# Fitting a nanobody to the helices of an rRNA methyltransferase

How does a binder grip a surface where oily and charged side chains sit side by side? This mostly helical site on mitochondrial rRNA methyltransferase 2 from Neoptera mixes phenylalanine, methionine and leucine with acidic and basic residues. Covering the oily groups is generally favourable, but stripping water from their charged neighbours has a cost.

Target sequence: MQLRSLPVLILSAINFSTSEVMCKINPKNAKGGSSNNWLRRHLNDPYVELAKNKNYRCRSAFKLLEIDSKLKLFQPGQCVVDCGAAPGSWSQVAVSKTNANGKNENLPKGKVISIDKLQIHPIEGAIILGNLDFTAPEAMVKLTEALDNKQTDIVLSDMAPNSSGIKSMDHDRIMALAFDALRFALQVTKIGGSLVIKIWDGSDTQELFKNMQKHYKIVRRFKPKASHQDSSELFLVAKEFKGP

Starting nanobody: EVQLVESGGGLVQPGGSLRLSCAASGRYFSQFNVAWYRQAPGKGRELVAGITSSGSINYADSVKGRFTISRDNAKNTLYLQMNSLRPEDTAVYYCAAGLGLGGFFGGGGELGYDYWGQGTLVTVSS

Co-folded model of the target and the binder:
């Protein structure tokens, strides 16, 4: 295994400051498998510029905002767990929508817990569990402590694997992460809760969808306008958790 | 969709051994929690042993030290090695799989397992 086979992360670290490159850069998100194509598309993307103007860490924030606008995910006072949160743009949205920083004294104060095996820079109003693999046994202990032994209203997963460049292998890897996120959600979600999972659409999407339907009353496929339309990126949104 | 097929049941004398296998279909078997249940004639179904996707294992008190659960994710197979068998072990044995926490690992019980096999009969009799 050659460490030089991870130049995507090195590219993002070498060339960019925090605000433009804090997004999880994955060559698979840049259609065509070339980091040059992804970088060219990223630099010209109006959502990247809008994210800078709104102080979001990356453009993926607008995907979640669009999902919330259409499907009514967030309410003030809710408890949210953000799996694979680095660099933190989805956590920023969740803090704002749930009032987790308490800045609106007229609304209930929410709670946001952000977990990633990567480092997550601090976010006011979020409990940060960086450098922690949420699938590891110790992660459940720390998540339970951060949850104060309570259940969550919403689980978010914008996780993707490092791209291998082989589409079938990359699909299998993101689907494994998606099943991990679903399994986790079943352990921590209160009745009536919601789940949002990113995948790359493929032959096994229907299997994950059916498994989500066993545990949630409503499951929808959603392609945000903020997603690159030539990508296979797709979100599965589940609502009204029925229990494990 | 996960399909589960048990095998290895049969007639065995008290004190004997038997190994049950459960073949699972589906590409994501490694992501599921799995368990063995059994149902004796005229009784309710009871948990025998469970193993989570992360490898955590628990046993019913009645089988501790005699039974060993294991899984082989490469072969999509769950195993139950049953040693020192007793007449009260006579039952239909079921393989179960799910994404929820069931059995010894949480409050879901049988509800934590979405997929079930049709069962394999084990008879312990002289």
């Amino acid at each position: 295994m050659q460490l030089r086979s991870l130049p995507v992360l090195i590219l993002s670290a070498i060339n960019f400051s925090t605000s433009e490159v804090m997004c999880k850069i994955n060559p698979k998100n840049a259609k065509g498998g070339s980091s040059n194509n992804w970088l060219r598309r990223h630099l010209n993307d109006p959502y990247v510029e809008l994210a800078k103007n709104k102080n979001y860490r990356c453009r993926s924030a607008f995907k979640l905002l669009e999902i919330d606008s259409k499907l009514k995910l967030f309410q003030p006072g809710q408890c949210v767990v953000d799996c694979g949160a680095a660099p933190g743009s989805w956590s920023q949205v969740a803090v704002s929508k749930t009032n987790a920083n308490g800045k609106n004294e007229n609304l209930p104060k929410g709670k946001v817990i952000s977990i990633d095996k990567l480092q997550i820079h601090p976010i006011e109003g979020a409990i940060i569990l960086g450098n922690l693999d949420f699938t590891a046994p110790e992660a459940m202990v720390k998540l339970t402590e951060a949850l104060d032994n309570k259940q969550t209203d919403i689980v978010l997963s914008d996780m993707a694997p490092n791209s291998s460049g082989i589409k079938s292998m990359d699909h299998d890897r993101i689907m494994a992460l998606a099943f991990d996120a679903l399994r986790f959600a079943l352990q921590v979600t209160k009745i009536g809760g919601s789940l949002v999972i990113k995948i790359w659409d493929g032959s096994d999407t229907q299997e994950l969808f059916k498994n989500m339907q066993k545990h949630y009353k409503i499951v929808r496929r959603f392609k945000p306008k903020a997603s690159h339309q030539d990508s296979s990126e797709l979100f599965l949104v589940a609502k009204e958790f029925k229990g494990p | 969709e996960v399909q589960l097929v048990e095998s290895g049941g049969g007639l065995v004398q008290p004190g004997g051994s038997l190994r049950l296998s459960c073949a699972a279909s589906g590409r994501y078997f490694s992501q599921f929690n799995v368990a063995w249940y059994r149902q004796a004639p005229g009784k309710g179904r009871e948990l025998v042993a469970g193993i989570t996707s992360s490898g955590s294992i628990n046993y019913a008190d009645s089988v501790k030290g005699r039974f060993t659960i294991s899984r082989d994710n490469a072969k999509n197979t769950l195993y139950l090695q049953m040693n020192s068998l007793r007449p009260e072990d006579t039952a239909v044995y079921y393989c179960a799989a799910g994404l929820g926490l069931g059995g010894f690992f949480g409050g879901g019980g049988e509800l934590g397992y979405d997929y079930w096999g049709q069962g394999t009969l084990v008879t312990v009799s002289s």

All structures and binding outcomes here are computed rather than measured. Residues are numbered sequentially along each chain, without an antibody numbering scheme. Each round makes one change to the best design so far and is judged against it.

## Round 1: F32Y

Q: What's the verdict on F32Y, in the binder's CDR1 loop?

A: Favourable: predicted binding improves greatly. Phe32 rests against target Phe179, whereas Tyr32 lies against target Asn211 and hydrogen-bonds to both it and Glu207. The added hydroxyl probably anchors the ring to these polar partners.

Elsewhere, binder Glu1 gains a salt bridge to target Lys214, binder Arg27 a backbone hydrogen bond with Glu207, and binder Tyr115 packing against Asn211. Binder Ser53 loses its hydrogen bond to target Arg183. F32Y is carried forward.

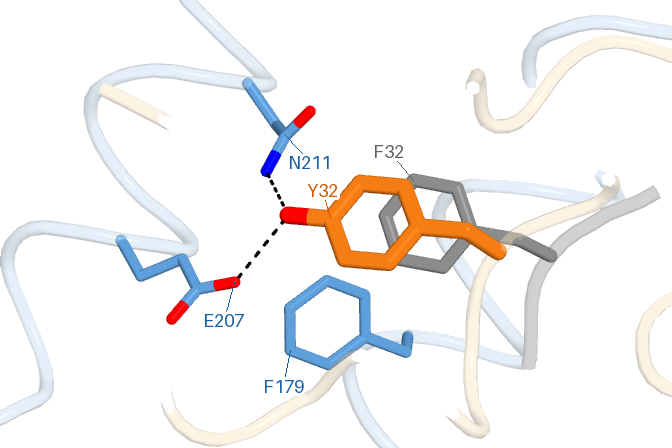
F32Y beside target Phe179, Glu207 and Asn211, with the old side chain gray, the new one orange and target residues blue. The close-ups each come from a single predicted structure, whose polar contacts are dashed; the text goes by what most predictions agree on, which may be fewer bonds.

## Round 2: G100R

Q: With G100R in CDR3, would the binder hold the target more firmly?

A: No, less firmly, the model predicts. Gly100 only grazes target Leu186. Arg100 reaches across target Leu186, His215 and Pro244 and hydrogen-bonds to the backbone of Gly243 and Pro244. However, binder Leu101 and Leu111 lose their respective contacts with target Gln187 and Pro244, suggesting that the long side chain unsettles the loop. Gly100 stays.

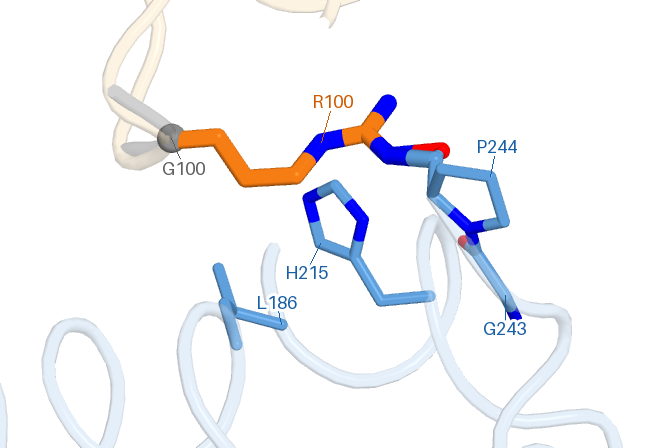
G100R with target Leu186, His215, Gly243 and Pro244.

## Round 3: D114Y

Q: Does D114Y, in CDR3, reduce binding?

A: Yes, predicted binding falls sharply. Like Asp114, Tyr114 touches target Lys214 and hydrogen-bonds to His215, and it adds packing against that histidine. But the contacts that binder Glu1, Arg27 and Tyr115 gain in round 1 disappear. A small acid may suit the neighbourhood of a lysine better than a bulky ring does. Asp114 stays.

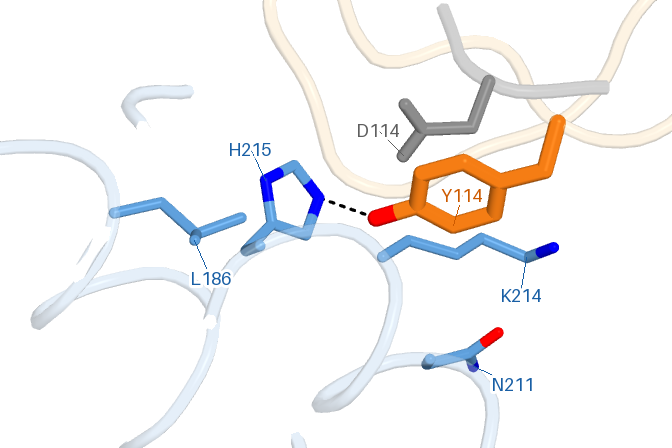
D114Y near target Asn211, Lys214 and His215.

## Round 4: Y32S

Q: Would Y32S, in CDR1, likely compromise the binder's hold?

A: Yes, it is expected to do so severely. No reliable bound arrangement emerges, so the new contacts are unknown. Serine keeps a hydroxyl but is presumably too short to reach target Glu207 and Asn211 as tyrosine does. Tyr32 is retained.

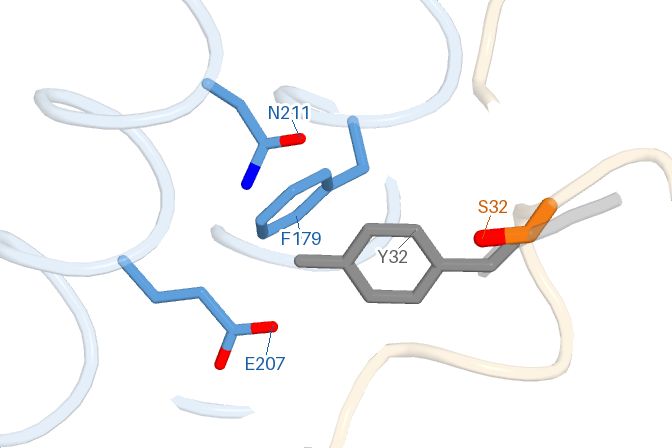
Y32S with target Phe179, Glu207 and Asn211.

## Round 5: S53Y

Q: What's the verdict on S53Y, in CDR2?

A: Favourable: modelled binding improves. Ser53 now only brushes target Arg183, while Tyr53 settles against it. An aromatic face can attract arginine's flat, positively charged tip, and this cation–π interaction is a plausible source of the gain. S53Y joins F32Y in the best design so far.

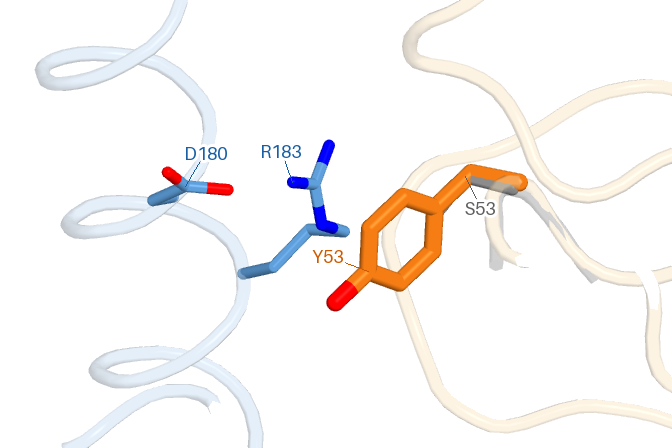
S53Y beside target Asp180 and Arg183.

## Round 6: Q31R

Q: Given Q31R in CDR1, would the binder hold on more firmly?

A: No, much less firmly in the prediction. Gln31 leans on target Phe179 and hydrogen-bonds with Arg183 through both backbone and side chain. Arg31 adds contact with target Ala176 and a salt bridge to Asp180, but gives up the side-chain hydrogen bond and puts positive charge beside Arg183. Binder Leu99 also loses touch with that arginine. These costs apparently outweigh the salt bridge, and Gln31 stays.

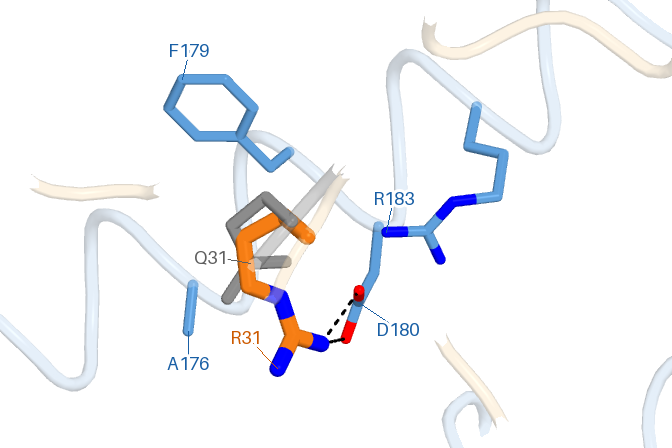
Q31R among target Ala176, Phe179, Asp180 and Arg183.

## Round 7: Q31K

Q: Does Q31K, at the same position, reduce binding?

A: Yes, computed binding drops steeply. Lys31 also reaches target Ala176 and Asp180, and binder Tyr32 gains contact with target Phe179, while binder Tyr28 loses contact with target Glu207. As with arginine, target Arg183 loses both the side-chain hydrogen bond and its packing with binder Leu99. That shared loss suggests neutral glutamine matters for engaging Arg183, and Gln31 is kept.

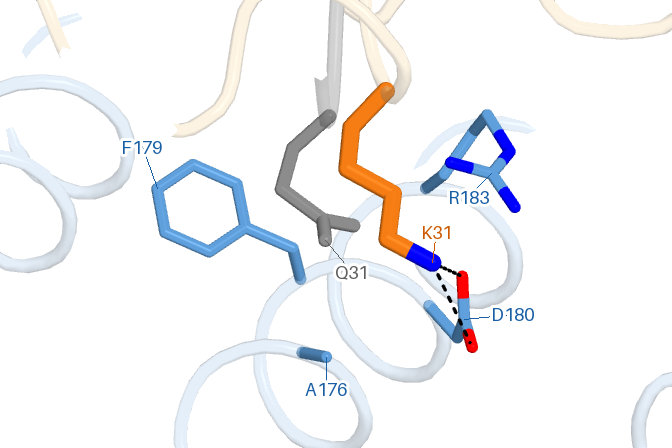
Q31K among target Ala176, Phe179, Asp180 and Arg183.

## Round 8: Y53E

Q: Is Y53E, in CDR2, likely to compromise the hold?

A: Yes, the predicted hold weakens. Glu53 still lies against target Arg183 and adds a salt bridge to it. Charge pairs must compete with water, so this one may be worth less than the aromatic contact it replaces. Tyr53 stays.

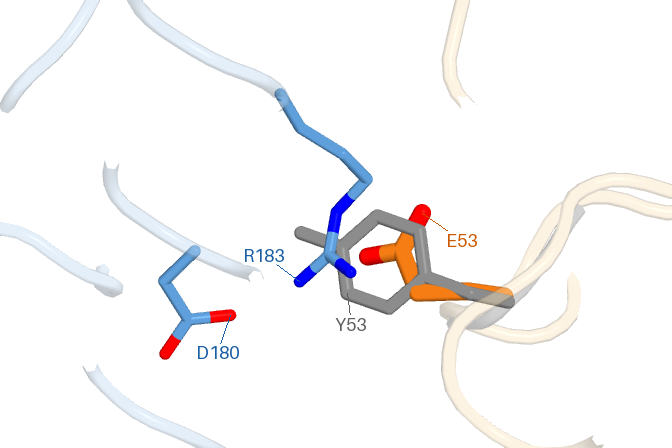
Y53E beside target Asp180 and Arg183.

## Round 9: L99F

Q: What's the verdict on L99F, in CDR3?

A: Unfavourable, with weaker predicted binding. Leu99 nestles among target Phe179, Leu182, Arg183 and Asn211. Phe99 keeps those partners and reaches Leu186 too, but binder Leu101 parts from target Gln187. The larger, rigid ring may nudge the loop out of place. Leu99 stays.

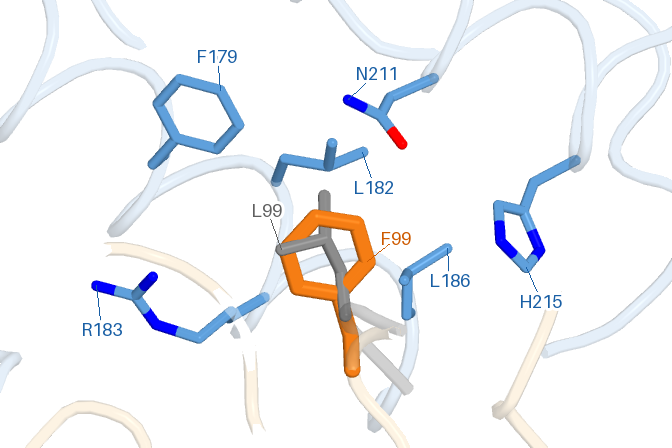
L99F amid target Phe179, Leu182, Arg183, Leu186 and Asn211.

## Round 10: L99T

Q: With L99T instead, would the binder grip more firmly?

A: No, the modelled grip is far weaker. Thr99 still touches target Phe179 and Leu182 and hydrogen-bonds to Asn211, but no longer packs against Arg183 or Asn211. Binder Tyr32 and Tyr115 also lose their packing with Asn211, and Tyr32 its hydrogen bond to it. Threonine seems too small and polar for this spot, so Leu99 remains.

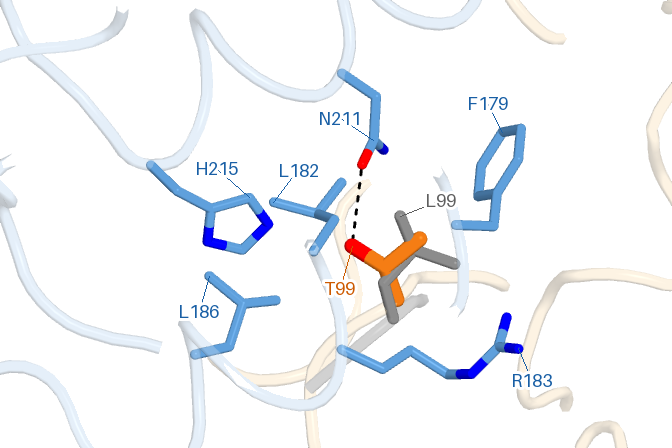
L99T amid target Phe179, Leu182, Arg183 and Asn211.

## Round 11: Y28D

Q: Does Y28D, in CDR1, reduce binding?

A: Yes, a large reduction is predicted. Tyr28 spreads across target Met175, Phe179, Asp204 and Glu207 and hydrogen-bonds to Asp204. The Asp28 variant cannot be placed on the target with confidence. Removing the ring and bringing a negative charge near the target's acids could both contribute. Tyr28 stays.

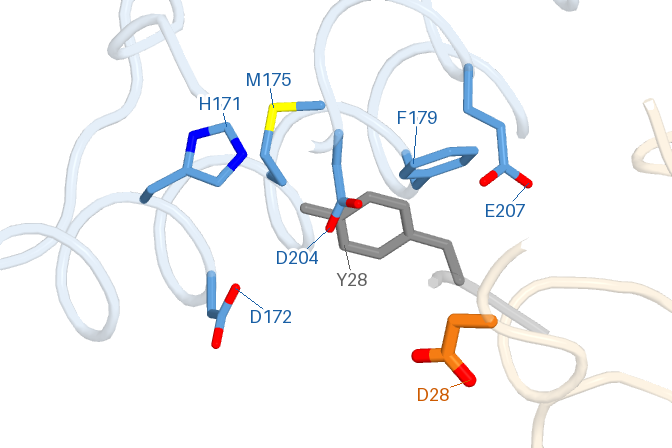
Y28D with target Met175, Phe179, Asp204 and Glu207.

## Round 12: Y53L

Q: Would Y53L, in CDR2, likely loosen the hold?

A: Yes, the computed hold is much weaker. Leu53 contacts target Arg183 just as Tyr53 does, so the contacts alone don't explain the drop. Perhaps leucine fares poorly because it offers arginine neither an aromatic face nor a polar group. Tyr53 is kept.

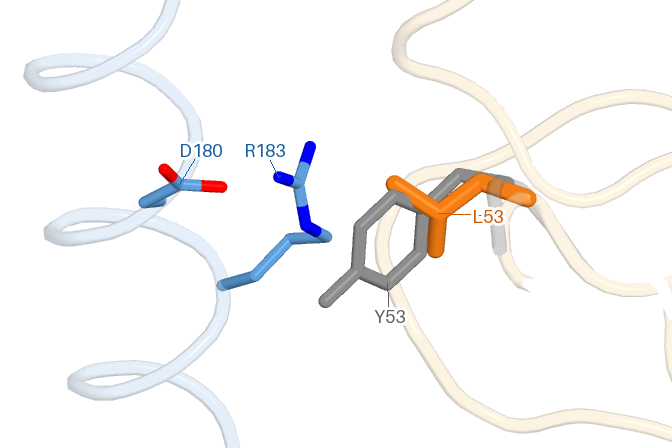
Y53L beside target Asp180 and Arg183.

## Round 13: Y28F

Q: What's the verdict on Y28F, in CDR1?

A: Neutral: predicted binding is about the same. Phe28 covers the same target residues as Tyr28, without the hydrogen bond to Asp204. This suggests that the ring does most of the work. With no clear gain, Tyr28 stays.

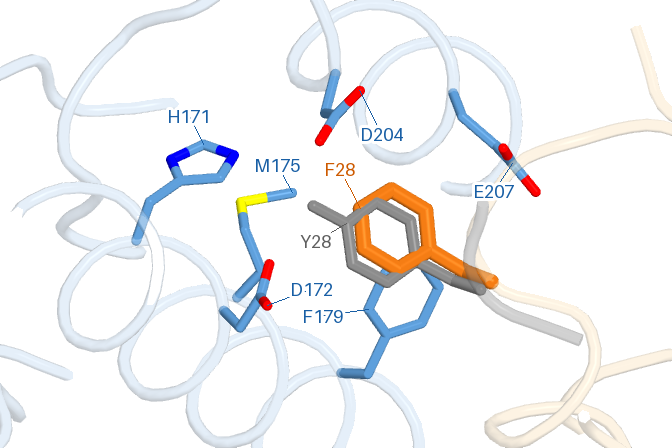
Y28F with target Met175, Phe179, Asp204 and Glu207.

## Round 14: Y28W

Q: With Y28W, would the binder hold the target more firmly?

A: No, it is expected to hold about as firmly as before. Trp28 preserves tyrosine's contacts, including the hydrogen bond to target Asp204, and extends to Asp172. Binder Arg27 loses its backbone hydrogen bond with target Glu207. The site appears to accept a larger ring without rewarding it, and Tyr28 remains.

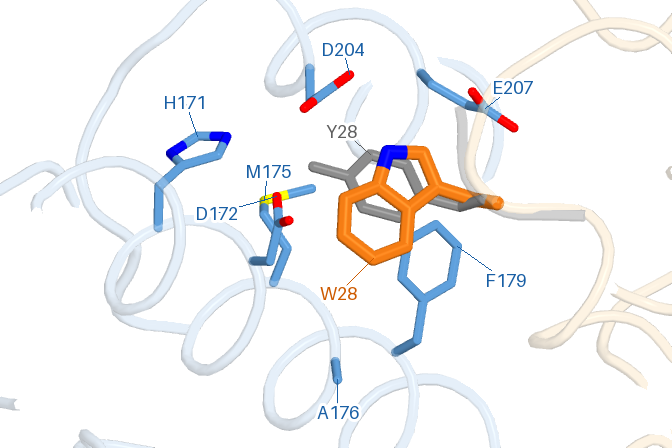
Y28W with target Asp172, Met175, Phe179, Asp204 and Glu207.

## The resulting design

The best design overall carries F32Y and S53Y and is predicted to bind far better than the starting nanobody.

Final sequence: EVQLVESGGGLVQPGGSLRLSCAASGRYFSQYNVAWYRQAPGKGRELVAGITYSGSINYADSVKGRFTISRDNAKNTLYLQMNSLRPEDTAVYYCAAGLGLGGFFGGGGELGYDYWGQGTLVTVSS

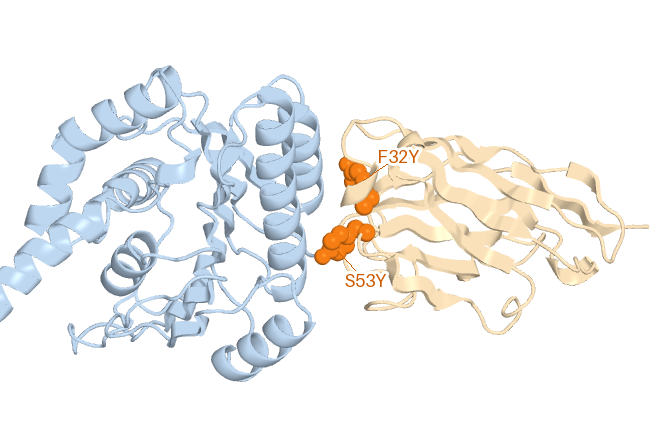
The final complex, with the target pale blue, the binder pale orange and the changed side chains, Tyr32 and Tyr53, as orange spheres.

## What this target wants from a binder

The predictions favour aromatic side chains with distinct jobs. Binder position 28 needs a ring over target Met175 and Phe179, and tyrosine, phenylalanine and tryptophan serve about equally. Position 32 prefers tyrosine, which can hydrogen-bond to target Glu207 and Asn211. At position 53, tyrosine is the best partner tried for target Arg183.

They also favour neutral, hydrogen-bonding Gln31 beside that arginine, medium-sized, oily Leu99 against target Phe179 and Leu182, compact Gly100 in the loop, and small, acidic Asp114 by target Lys214 and His215. Binder Arg27 forms salt bridges with target Asp172 and Asp204, though no round tests their importance.

The predictions argue against removing the rings at binder positions 28, 32 and 53, putting positive charge at 31, making 99 small and polar, or adding bulk at 99, 100 or 114. On this modelled surface, a new salt bridge or extra packing often fails to repay the contacts it displaces.